# Designing a nanobody against a LytR/AlgR family regulator

The target is a LytR/AlgR family response regulator transcription factor from Eubacteriales.

Target sequence: MRILLCDDNEAFLYHFGRAIMTEFAQREITVDLRRCDGGARLLEEIERSPADVVFLDIDMPEANGFTIAAQLSGRPQKPLLIFTTSMEDLVFDSFQFQPFWFLRKNHLEELPVVIDKLIAALQRTPEFAITIDGIIRHFLLKDILYFESKGHYILIHTAVNDEGEPPCFRAKLDEIAAQLDSPAFVRCHNSYYVNCHYMKRLDKQNVTLRAKKEIIIPVSRSRWKDTQDAFFRSKGSLKK

Starting nanobody, numbered sequentially along the chain: EVQLVESGGGLVQAGGSLRLSCVASGITIGDNPMAWYRQPPGNERDWVATILGDRTYYADSVKGRFTVSRDNAKNTLYLQMNSLEPEDTATYYCWDFTYQIWGQGTLVTVSS

The predicted pose of the binder on its target:
Amino acid sequence: MRILLCDDNEAFLYHFGRAIMTEFAQREITVDLRRCDGGARLLEEIERSPADVVFLDIDMPEANGFTIAAQLSGRPQKPLLIFTTSMEDLVFDSFQFQPFWFLRKNHLEELPVVIDKLIAALQRTPEFAITIDGIIRHFLLKDILYFESKGHYILIHTAVNDEGEPPCFRAKLDEIAAQLDSPAFVRCHNSYYVNCHYMKRLDKQNVTLRAKKEIIIPVSRSRWKDTQDAFFRSKGSLKK
Amino acid sequence: EVQLVESGGGLVQAGGSLRLSCVASGITIGDNPMAWYRQPPGNERDWVATILGDRTYYADSVKGRFTVSRDNAKNTLYLQMNSLEPEDTATYYCWDFTYQIWGQGTLVTVSS
């Protein structure tokens, strides 16, 4: 976990940095914390290596923290952003940047709660999100068994007990594969995109998925080698 | 699955009131920081109100007219909108800061 702390007050950088390190140490988590005395230094550190978390002072006179926040928002690996400030009035302008949290410098007793929320957020499992009937639906990748193409629709089959019909929406499997872009899934057939974690058996014609009842999914000849490679990868049989 | 679903939007005359709801599923909202944003037609999404612990914060344009609250038993965030003006016309979105997720939005149209 890489954490950047940005503030133009050196005494605050030192004491707050120690407070952060203490909270993570109590939770037995090792972190790489870097202190930045200004926005230019912060941007240099992010260019060198992506950060997981940024604590950003919005009171800084030379480099407006909101300008820096806008630059961070445009990055492929957006860090969890916590604004820090001594001035309550600046809080209103900060919410348009959708920070993870807003921490007042005179209320550092909140830090343990913020650290717990940061840890939970960074441990959150990957999701697939899609709009169905005007509603955005979120599915944990670990809970998805496979996607099925049926006509012009995609069905999402999950391992979680869902009493209704599988969720269904208009799309193509190529679009799902592009959006998901995950090595945890393999396209074993033109009509099926399966979660490798659930693969139990593979033969030249079918893959069997581990579920409450075994699910047999066909494997096309042209996709057999890729499916076989994904199966061996999922079993961990090639470990050191 | 994790969802935020907004409801309660509609057409209302200026001076009227609406109450928006944001129901969360797949997460417990608890003490999570949460906010309402709005997107006027053809414009960027703007911050409206935030609930952070036991404190509430409001954009100047809605202060005194809007009230954000939550009901943890119903896992729901609310926005009470009073004294509505045509400038309040927008799609209103719910946001959870901890999970970094949006709801689908609910349209509010305020006629003059």

All structures here are computed, and every verdict on binding comes from a prediction, not a measurement.

## CDR3 positions 97 and 98

The first variant changes the binder's F to L at position 97 and is a poorer predicted binder than the starting design. Leucine keeps the site hydrophobic but gives up the aromatic ring. Neither sequence can be placed reliably on the target, so contacts cannot explain the difference. F97 stays.

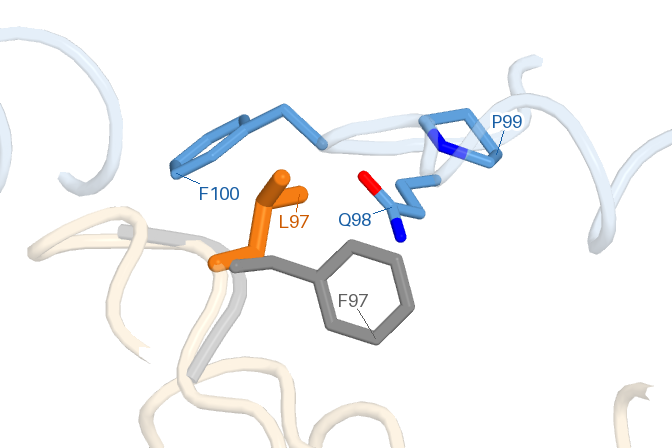
F to L at position 97, with the old binder laid onto the new pose, the old side chain in gray, the new one in orange and target Q98, P99 and F100 in blue. Only one of the repeated predictions is pictured each time, with dashes for its possible hydrogen bonds; some don't hold up in repeat predictions, and the text doesn't count them.

Changing T to A at position 98 gives a better predicted binder. The nanobody now has a credible binding mode, with its A98 resting against target F100 and W101. A small, nonpolar methyl group probably fits these rings better than threonine's branched, hydroxyl-bearing side chain. This variant becomes the parent sequence, the best design so far and the one that further mutations build on.

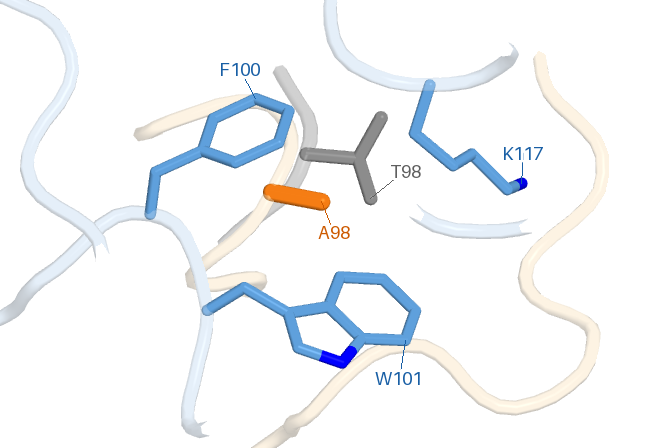
T to A at position 98, beside target F100, W101 and K117.

## CDR1 position 32 and CDR2 position 50

With N to D at position 32 and T to S at position 50 together, the nanobody is a better predicted binder. Binder N32 hydrogen-bonds to target K117, and D32 turns that contact into a salt bridge, adding a negative charge with little change in shape. Binder S50 lies against target F95, as threonine does, and binder L52 gains contact with the same ring. Charge pairing and extra room near the ring could both help, but the variant does not separate them. Both mutations enter the parent sequence.

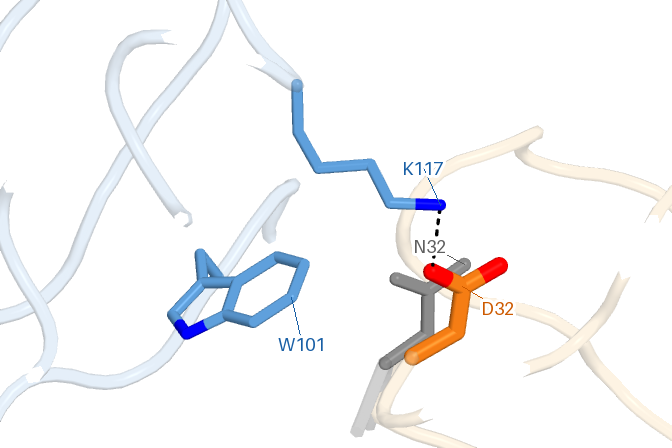
N to D at position 32, with target W101 and K117.

## Loop contacts around target W101, K117 and R124

In CDR3, Y to D at position 99 makes a far poorer predicted binder. The parent's Y99 lies against target R124, whereas the variant has no dependable placement. Aspartate looks like a natural partner for arginine, but the broad surface of the tyrosine ring seems to matter more here than an opposite charge.

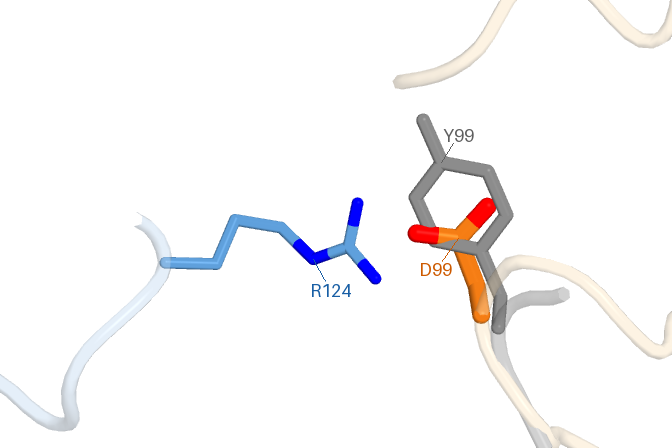
Y to D at position 99 near target R124, with the variant laid onto the parent's pose.

A far poorer predicted binder also results from A to G at position 98. Glycine removes the methyl that meets target F100 and W101, and the modelled complex becomes uncertain. Lost packing, a more flexible loop or both could be responsible.

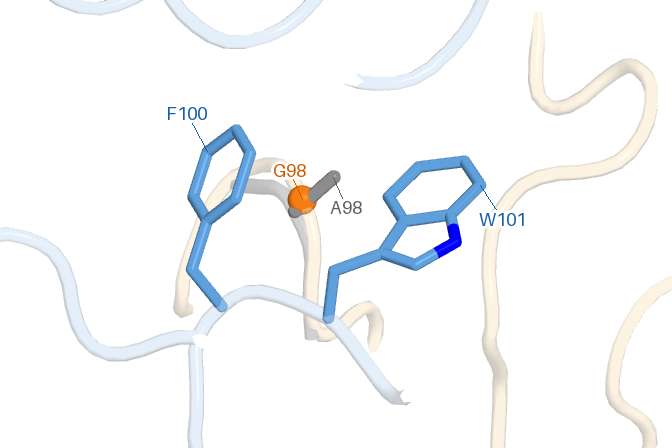
A to G at position 98, overlaid on the parent's pose beside target F100 and W101.

The variant with D to L at position 32 is a much poorer predicted binder than the parent sequence. Leucine is branched like aspartate but cannot form the salt bridge to target K117, and no convincing complex emerges. Since asparagine and aspartate both engage that lysine, the position appears to need a polar group.

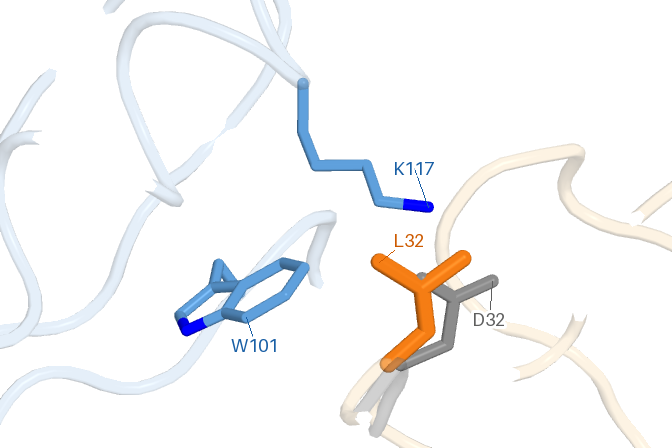
D to L at position 32, overlaid on the parent's pose with target W101 and K117.

Combining R to G at position 55, in CDR2, with A to G at position 98 yields a far poorer predicted binder. The mutations strip away side chains that touch target R104 and target F100 and W101, respectively, leaving the binding mode unresolved. Glycine at 98 is already very costly alone, so this says little about glycine at 55.

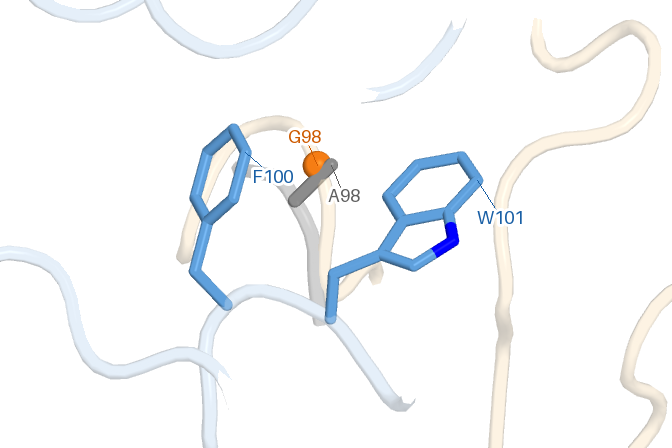
A to G at position 98 in the double variant, with target F100 and W101.

Pairing D to L at position 32 with Y to D at position 58, in CDR2, likewise makes a much poorer predicted binder. In the parent sequence, D32 pairs with target K117, while Y58 only grazes target F92. The variant cannot be positioned with confidence. Leucine at 32 could account for that by itself, so the effect of aspartate at 58 is unknown.

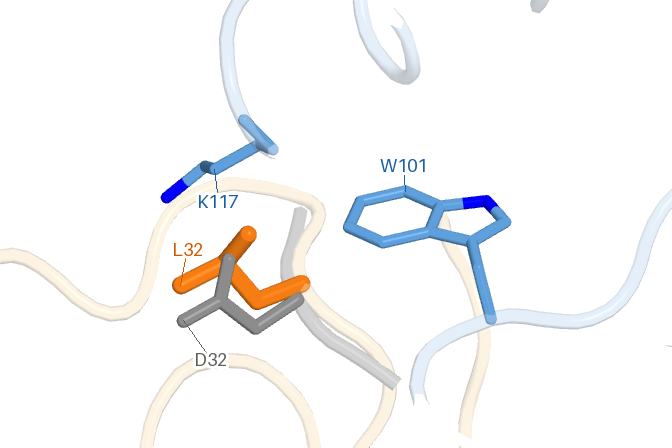
D to L at position 32 near target W101 and K117, with the double variant laid onto the parent's pose.

With A to F at position 98, the nanobody is a far poorer predicted binder. Another ring might seem a good match for target F100 and W101, but alanine's contact with them gives way to an unreliable model. Alanine outperforms glycine, threonine and phenylalanine here, which suggests a space that suits a methyl group and little more. The parent sequence keeps D32, R55, Y58, A98 and Y99.

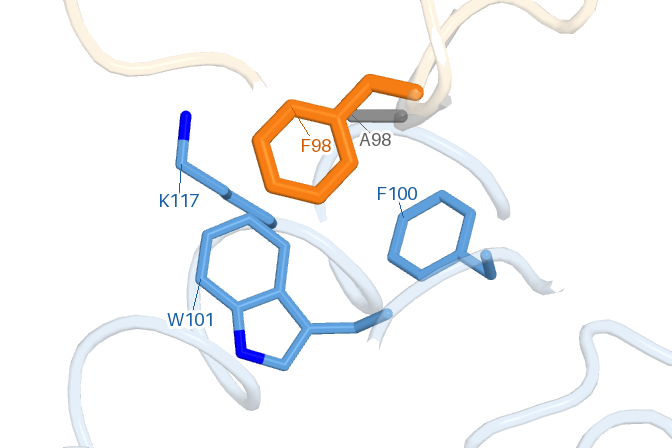
A to F at position 98, with target F100, W101 and K117.

## CDR2 beside target F95, F102 and R104

Mutating L to F at position 52 produces a much poorer predicted binder. Binder L52 nestles against target F95 and F102, while the F52 variant finds no well-defined fit. Both side chains are hydrophobic, so the likely trouble is the size and rigid shape of the ring. L52 is retained.

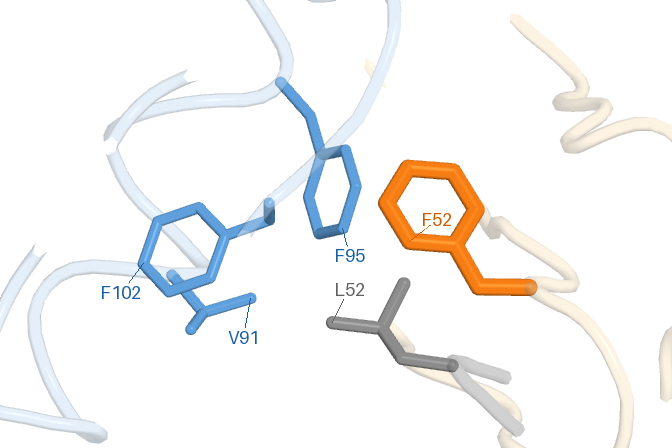
L to F at position 52, with target V91, F95 and F102.

R to E at position 55 gives a better predicted binder. Binder R55 touches target R104, putting two positive charges close together. Glutamate keeps the contact and removes the like-charge pairing, which plausibly explains the gain even though no salt bridge appears.

Contacts shift elsewhere too. In the binder's framework, Y37 now meets target Q98, and R45 and W47 gain backbone hydrogen bonds to target Q96. Binder Y57 loses its hydrogen bond to target E88 and its packing against target V91 and F92. E55 joins the parent sequence.

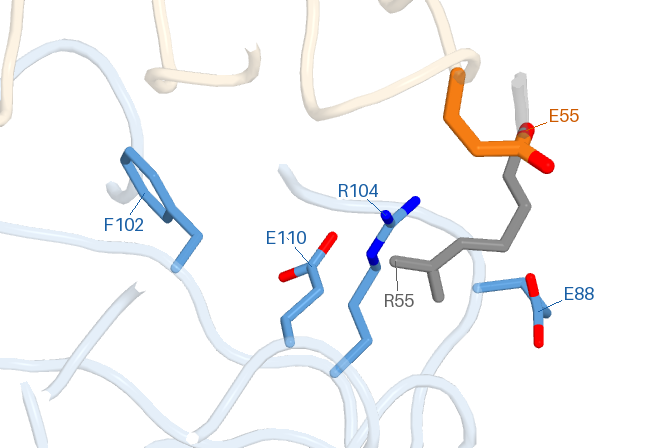
R to E at position 55, with target E88, F102, R104 and E110.

## CDR3 along target Q98 and P99

The variant carrying F to L at position 97 and Q to H at position 100 is a far poorer predicted binder. In the parent sequence, F97 contacts target Q98, P99 and F102, and binder Q100 hydrogen-bonds to the backbone of target Q98 and P99. With both replaced, there is no trustworthy placement. Leucine at 97 is also unfavorable in the starting design, but each mutation's share of this loss is unclear. Neither is kept.

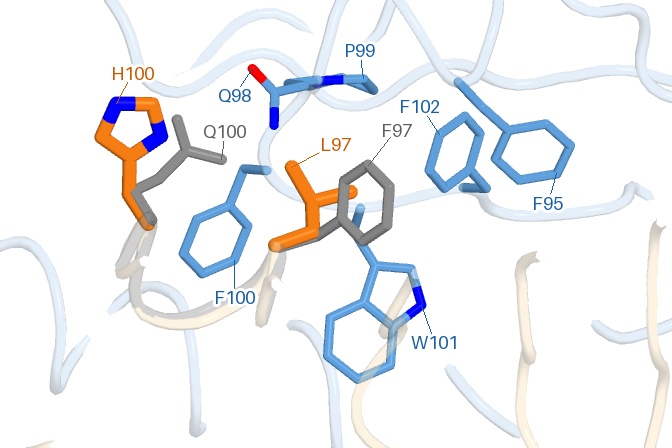
F to L at position 97 and Q to H at position 100, overlaid on the parent's pose with target F95 and Q98 through F102.

On its own, Q to Y at position 100 makes a much poorer predicted binder. It removes the amide that bonds to the target backbone, and the binding mode becomes uncertain. A bulky tyrosine probably cannot put its hydroxyl where the flexible glutamine puts its amide, and Q100 stays.

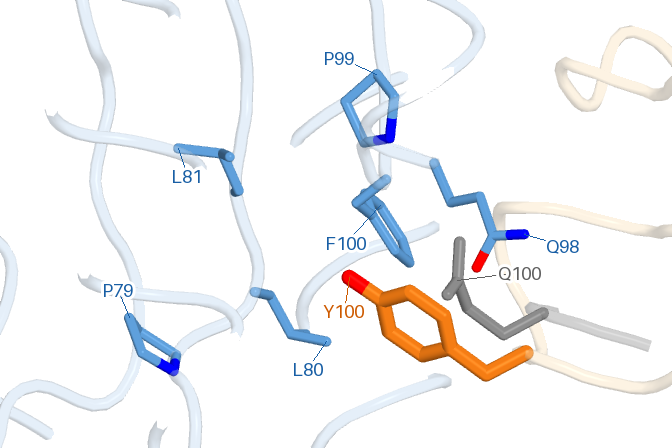
Q to Y at position 100, with target P79 through L81 and Q98 through F100.

## CDR2 position 50 and target F95

Changing S to L at position 50 leaves the nanobody a far poorer predicted binder. Here the complex is still defined, and leucine touches target F95 as serine does. Binder L52 gains contact with target V91, but binder E55 ends up near the like-charged target E88. The binder also loses the packing of Y37 against target Q98 and the backbone hydrogen bonds from R45 and W47 to target Q96. The larger side chain may push the nanobody into a less favorable position. S50 is kept.

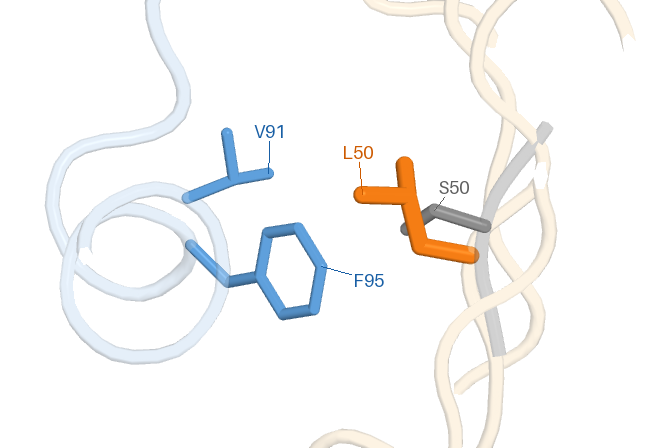
S to L at position 50, with target V91 and F95.

## The whole interface

The best design overall carries N to D at position 32, T to S at position 50, R to E at position 55 and T to A at position 98. It is a far better predicted binder than the starting nanobody, although confidence in its modelled interface is only moderate.

Final sequence: EVQLVESGGGLVQAGGSLRLSCVASGITIGDDPMAWYRQPPGNERDWVASILGDETYYADSVKGRFTVSRDNAKNTLYLQMNSLEPEDTATYYCWDFAYQIWGQGTLVTVSS

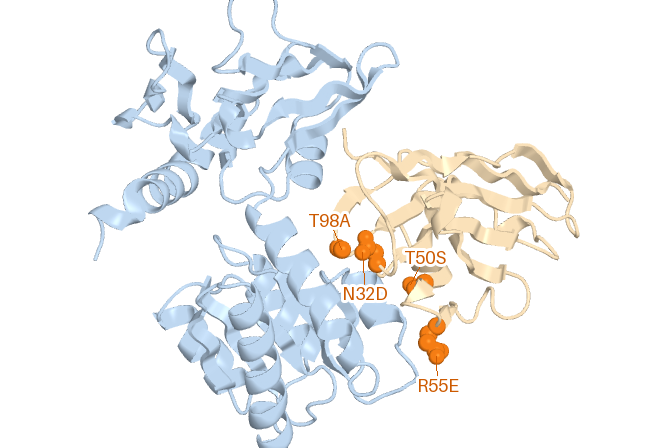
The whole final complex, with the target in pale blue, the binder in pale orange and side chains that differ from the start as orange spheres.

The predictions favor closely sized side chains against the target's aromatic surface of F95, F100, W101 and F102. On the binder, that means alanine at 98, leucine at 52, phenylalanine at 97 and a small residue such as serine at 50. Binder P33, W47 and Y57 also cover this surface, and binder Y37, W95 and W102 gather around target Q98, though no variant tests those positions.

Around that core, the predictions favor aspartate at binder position 32 for target K117, glutamate at 55 beside target R104, tyrosine at 99 against target R124, and glutamine at 100 for the backbone of target Q98 and P99. They argue against extra bulk at binder positions 50, 52, 98 and 100, as well as glycine at 98, leucine at 32 or 97, a positive charge at 55, and trading the ring at 99 for a short acidic side chain.